User: The target is a recombinase family protein from Streptomyces, possibly a single domain of it: MTEQVHGYMRAYPGTPDDEIEADQERMRAWAVGRGWELVEVHEETAEGSLAALDELVEALGRTGARSVLVPSFQHLGTNLVLQAHLVDHLLWTRGAEVHSVGAPR

The starting binder is a nanobody, numbered sequentially along the chain: QVKLQESGGGLVQPGESLTLSCAVSVRILFIVRMGWYRQAPGKQREMVASIGYGGRTNYLDSVKGRFTVSRDNTKNTVKLQMNSLKPEDTAIYYCNARAIGGDSLSSYWGQGTQVTVSS

Predicted complex (target, then binder):
Amino acid sequence: MTEQVHGYMRAYPGTPDDEIEADQERMRAWAVGRGWELVEVHEETAEGSLAALDELVEALGRTGARSVLVPSFQHLGTNLVLQAHLVDHLLWTRGAEVHSVGAPR
Amino acid sequence: QVKLQESGGGLVQPGESLTLSCAVSVRILFIVRMGWYRQAPGKQREMVASIGYGGRTNYLDSVKGRFTVSRDNTKNTVKLQMNSLKPEDTAIYYCNARAIGGDSLSSYWGQGTQVTVSS
Repeated sequence: MTEQVHGYMRAYPGTPDDEIEADQERMRAWAVGRGWELVEVHEETAEGSLAALDELVEALGRTGARSVLVPSFQHLGTNLVLQAHLVDHLLWTRGAEVHSVGAPR
Repeated sequence: QVKLQESGGGLVQPGESLTLSCAVSVRILFIVRMGWYRQAPGKQREMVASIGYGGRTNYLDSVKGRFTVSRDNTKNTVKLQMNSLKPEDTAIYYCNARAIGGDSLSSYWGQGTQVTVSS
């Protein structure tokens, strides 16, 4: 029984490719370390867009996954109110907890 | 340190009311959700009521209509109004806060306050 998890990150234009790849790998390694399967990473590619967050919410409904990984909470927004709102939204709508994998940074 | 300070517990008769209150002593954390859990002797701790920053509430089914949770975001306080209390509500009630700080989401717990409804 492998727990399935989803990732969420920002990959805006201008972000260095090695930074994006490092964030993806940190999320994969974090999941592997817990025996979890990272099934999909949802990436925001336009500033101000929450399209990938909407996709994440739908995907959580399909898979029944109860965990979401982010490189850091800044990927949910630079504003703590927004971060809190989105963390609570995922918990309320899908029962999903958000984990930051970037703490060692 | 984060400190949760609970008050309002006590001994009451069936049908009476109590108000529990909890204040979170913190300045560097952002409180995402606050709430109340309870644990009766020999039972597992269970969520009773919780409330998010935006005001969304969640209740244990057996307390819906009798208990009301509210929060004051400026004072970081949460209250639980408990009406029509029953002997089955007897438990230690714990305040909980889930907060963002230092790029992590953590849970913080109070020491608990006893609520006893005489049978």

Advisor: All structures and binding effects here are computed, and none has been measured.

User: The binder's G52, in CDR2, only grazes target D88. Is predicted binding diminished in the G52->R variant?

Advisor: Yes, greatly, and no reliable complex emerges. Arginine could in principle pair with D88, but there may be no room for it here. The starting sequence remains the working design.

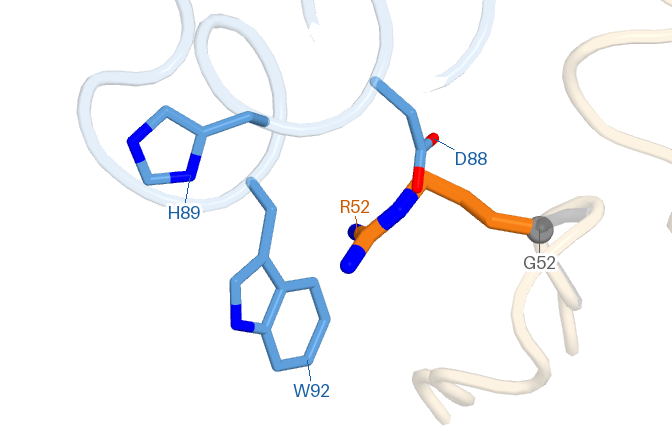
G52->R laid onto the earlier pose near target D88, H89 and W92, with the old side chain gray, the new one orange and target residues blue. Here and below, any dashes link polar atoms that lie close in one sampled model; some don't hold up in repeat predictions, and the text doesn't count them.

User: Y53 in CDR2 brushes target V81, while G101 in CDR3 has no stable contact. Tell me whether Y53->F + G101->R affects binding.

Advisor: It seems to: predicted binding improves, and this becomes the working design. F53 lies against target V81, A84 and H85, while R101 makes no lasting contact. Binder T57 gains a backbone hydrogen bond to target W92, and binder I100 reaches L80. Dropping the hydroxyl may suit this largely nonpolar patch, but neither change can be credited alone.

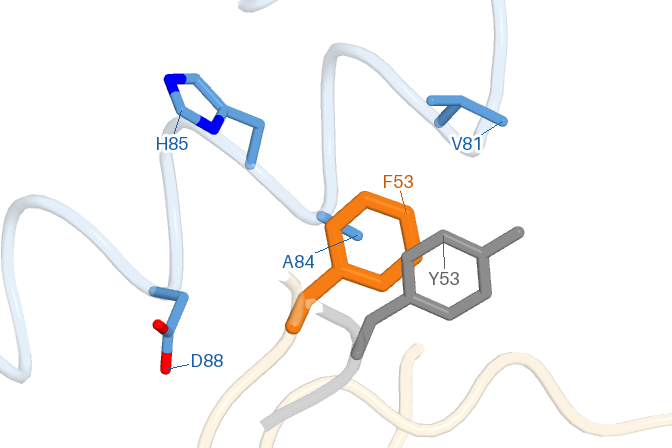
Y53->F beside target V81, A84, H85 and D88.

User: F30 in CDR1 rests on target L80, V81 and A84. What happens to affinity when F30->N is introduced?

Advisor: Predicted affinity falls sharply, with no credible binding arrangement. A small polar amide is probably a poor substitute for a ring covering hydrophobic helix residues.

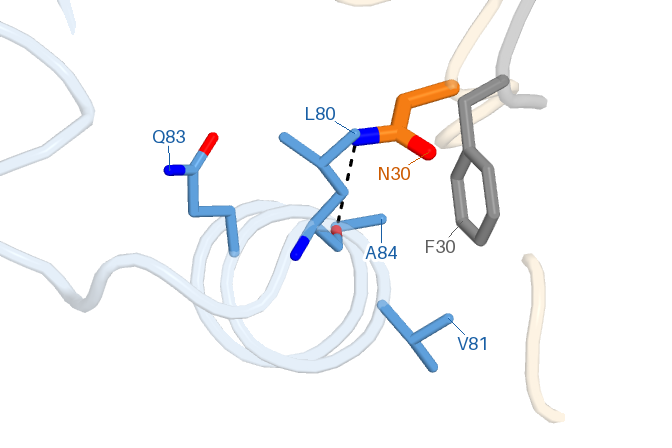
F30->N with target L80, V81, Q83 and A84.

User: R33 in CDR1 forms a salt bridge with target D88. Is binding diminished in the R33->S variant?

Advisor: Yes, severely, according to the prediction. S33 has no lasting contact. Although binder F53 now touches D88, binder R56 loses its bonds to D88 and H89, and T57 its bond to W92. The long, charged arginine may therefore also steady CDR2 against the target.

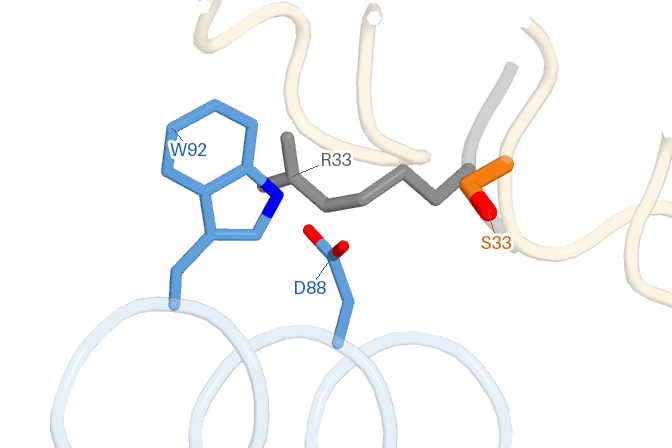
R33->S with target D88 and W92.

User: V32 in CDR1 sits against target A84, V87 and D88. D103 in CDR3 touches target S72 and hydrogen-bonds to S100 and the F73 backbone. Tell me whether V32->M + D103->R affects binding.

Advisor: It seems to: predicted binding weakens greatly, and the binder's placement becomes uncertain. Methionine may crowd the helix, or arginine may fail to replace aspartate as a hydrogen-bond acceptor.

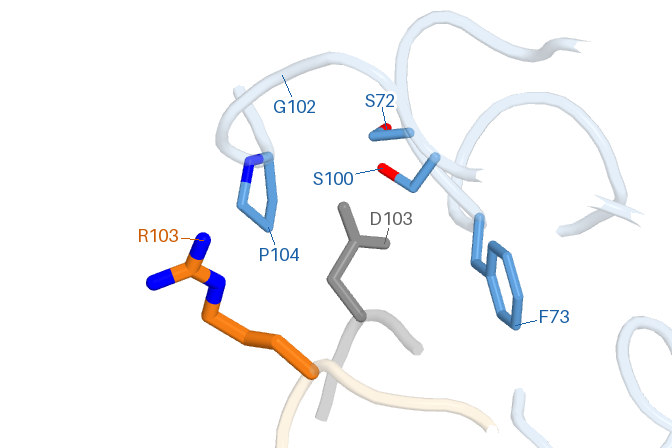
D103->R laid onto the earlier pose near target S72, F73 and S100.

User: T57 in CDR2 bonds through its backbone to target W92. What happens to affinity with V32->M + T57->V?

Advisor: Predicted affinity drops steeply, again without a dependable complex. The shared methionine is a suspect in both variants, but it never appears alone, and losing the threonine hydroxyl could also matter.

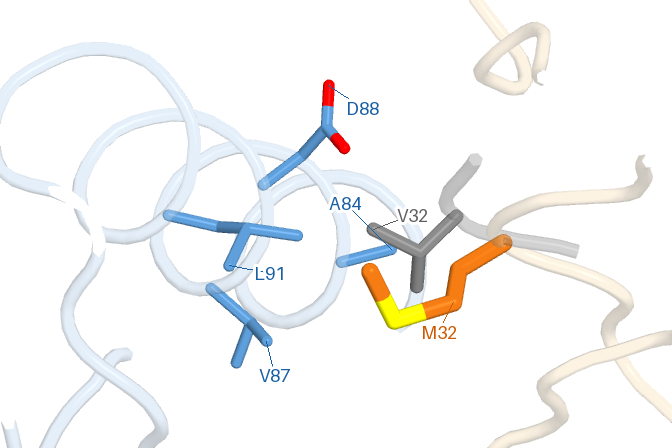
V32->M with target A84, V87, D88 and L91.

User: Back at G52, on the edge of target D88, is binding diminished in the G52->L variant?

Advisor: Yes, the predicted loss is large, and no convincing fit is found. Since uncharged leucine fares as poorly as arginine, size or a need for glycine's backbone flexibility is a likelier cause than charge.

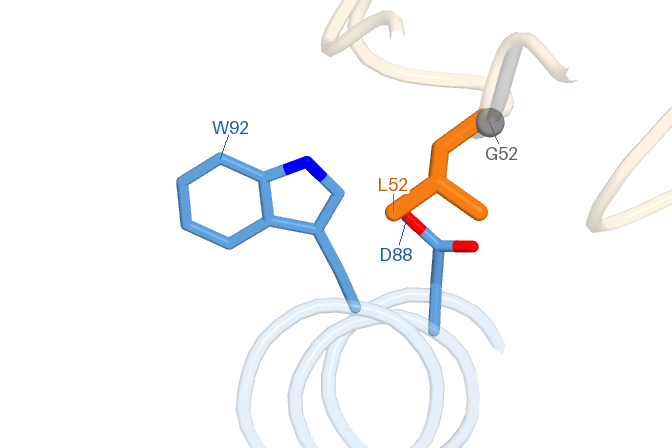
G52->L laid onto the earlier pose near target D88 and W92.

User: In CDR3, I100 nestles among target F73, L80, Q83 and A84, and S104 skims F73. Tell me whether I100->A + S104->R affects binding.

Advisor: It seems to: predicted binding is far weaker, with no trustworthy placement. Alanine probably leaves this hydrophobic patch underfilled, though the bulky arginine may contribute.

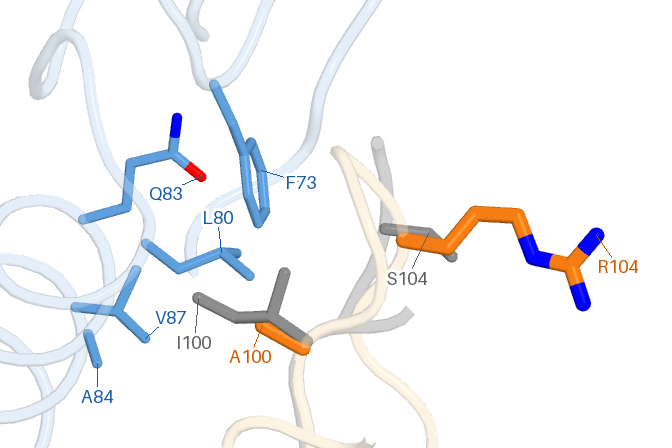
I100->A + S104->R laid onto the earlier pose near target F73, L80, Q83, A84 and V87.

User: L105, also in CDR3, leans on target V87. What happens to affinity when I100->P + L105->R is introduced?

Advisor: Predicted affinity falls a long way, and the complex is poorly defined. Proline may distort the loop and cover less surface, while arginine brings charge to a nonpolar contact. Their effects cannot be separated.

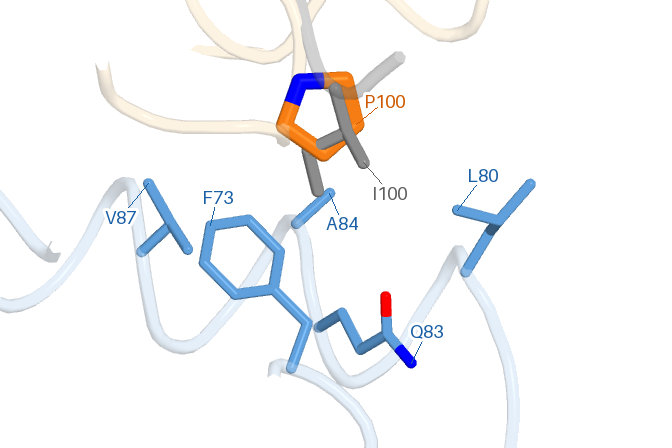
I100->P laid onto the earlier pose near target F73, L80, Q83, A84 and V87.

User: R56 in CDR2 forms a salt bridge with target D88, hydrogen-bonds to H89 and lies against H89 and W92. Is binding diminished in the R56->N variant?

Advisor: Yes, predicted binding is plainly diminished. N56 keeps only the W92 contact, presumably because it lacks arginine's reach and charge.

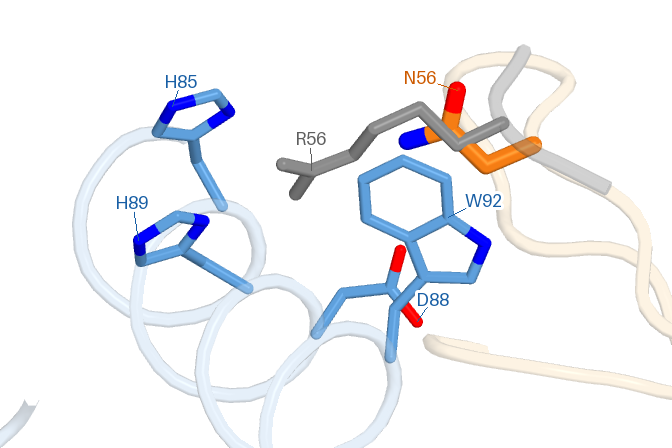
R56->N with target H85, D88, H89 and W92.

User: R98 in CDR3 forms a salt bridge with target E97, and G52 lies just by target D88. Tell me whether G52->K + R98->W affects binding.

Advisor: It seems to: predicted binding weakens drastically, leaving no reliable arrangement. Tryptophan cannot form that salt bridge, but the other G52 variants suggest lysine alone could explain the loss.

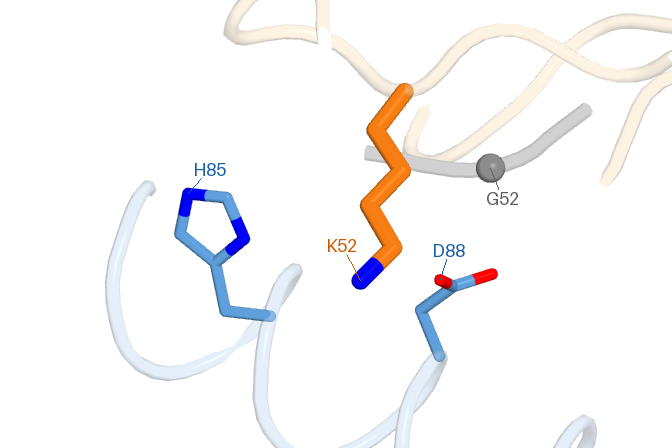
G52->K with target H85 and D88.

User: What happens to affinity with T57->S, at the residue whose backbone bonds to target W92?

Advisor: Predicted affinity falls. S57 keeps the bond, while binder I100 loses touch with target L80. Threonine's methyl group may help shape the loop, but the local contacts don't explain the result.

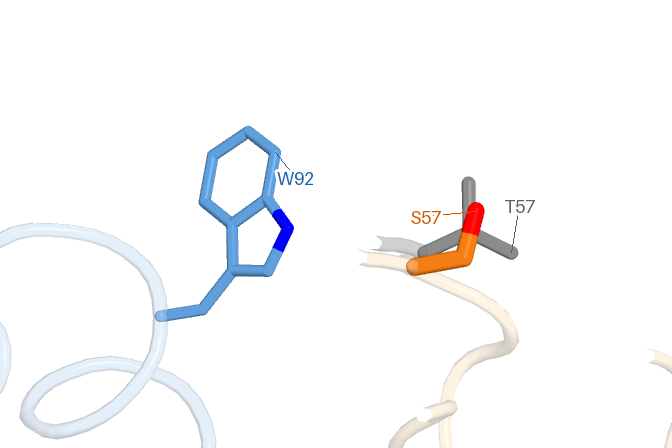
T57->S beside target W92.

User: S106 in CDR3 has no consistent contact with the target. Is binding diminished in the S106->L variant?

Advisor: No; predicted binding is greatly enhanced, making this the working design. L106 has no stable target contact either. Elsewhere, binder R33 gains target L91, F53 gains D88, and N58 hydrogen-bonds to the W92 backbone, while F30 loses V81 and R56 its bond to H89. The effect is probably indirect, perhaps through leucine stabilizing CDR3.

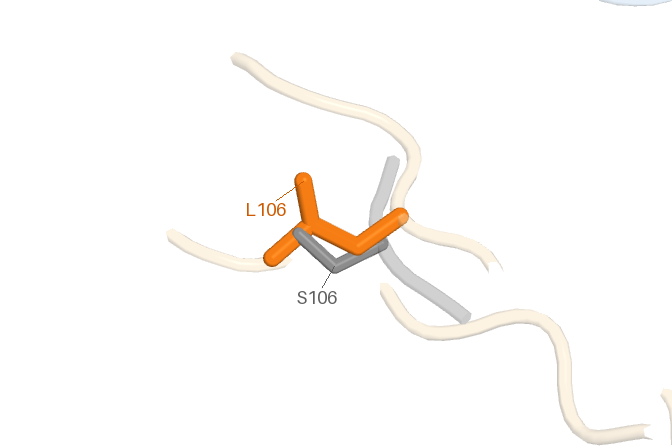
S106->L, with no target residue close enough to be drawn.

User: I100 now touches target F73, L80, Q83, A84 and V87. Tell me whether I100->E affects binding.

Advisor: It seems to: predicted binding weakens sharply, with no believable fit. Burying a carboxylate among mostly nonpolar residues is likely costly. Together with the alanine and proline variants, this suggests a need for hydrophobic bulk.

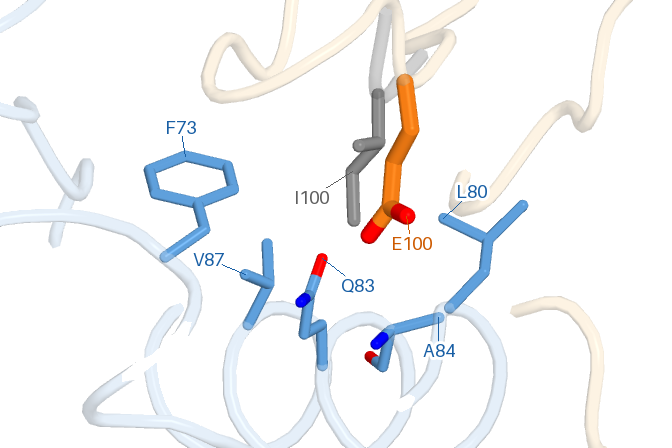
I100->E laid onto the earlier pose near target F73, L80, Q83, A84 and V87.

User: R98 rests against target E97 and forms a salt bridge with it. What happens to affinity when R98->K is introduced?

Advisor: Predicted affinity rises, and this variant becomes the working design. K98 keeps the salt bridge and also touches target L91. Lysine's slimmer tip may let its hydrocarbon chain settle against the leucine while its charge meets E97.

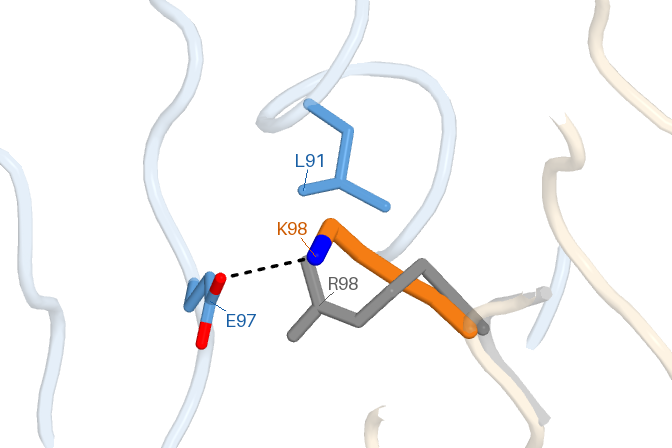
R98->K with target L91 and E97.

User: With K98 touching target L91 and pairing with E97, is binding diminished in the K98->S variant?

Advisor: Yes, the predicted loss is large. S98 holds neither contact. Binder R33 loses target L91 and W92, and N58 its bond to W92; new contacts from F30 and F53 to V81 and from L105 to F73 do not compensate. Both length and positive charge probably matter here.

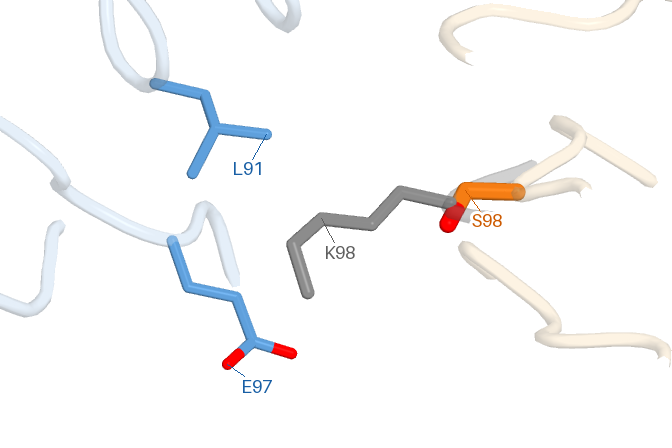
K98->S with target L91 and E97.

User: Which design is best overall?

Advisor: The one carrying Y53->F + R98->K + G101->R + S106->L, which has a confidently modelled interface and is predicted to bind far better than the start: QVKLQESGGGLVQPGESLTLSCAVSVRILFIVRMGWYRQAPGKQREMVASIGFGGRTNYLDSVKGRFTVSRDNTKNTVKLQMNSLKPEDTAIYYCNAKAIRGDSLLSYWGQGTQVTVSS

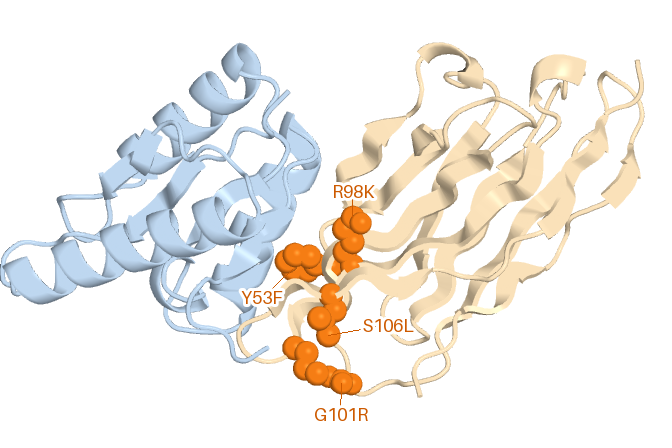
The whole final complex, with the target pale blue, the binder pale orange and side chains that differ from the start as orange spheres.

User: What does this target want from a binder?

Advisor: The predictions favor hydrophobic coverage of its helical face, flanked by positive charges. Binder F30 covers target L80 and A84, F53 lies on A84, H85 and D88, and I100 fills the patch around F73, L80 and V87. Target D88 pairs with binder R33, and target E97 with position 98, where lysine does better than arginine.

Around target W92, the predictions favor keeping binder R56, T57 and N58. They also favor glycine at binder position 52 and leucine at 106, a reminder that residues with little or no contact can matter. Binder V32, D103 and L105 are sensible to retain, though they change only in paired variants.

Avoid bulky side chains at binder position 52, polar or charged replacements for F30 and I100, and short, neutral residues at 33, 56 and 98.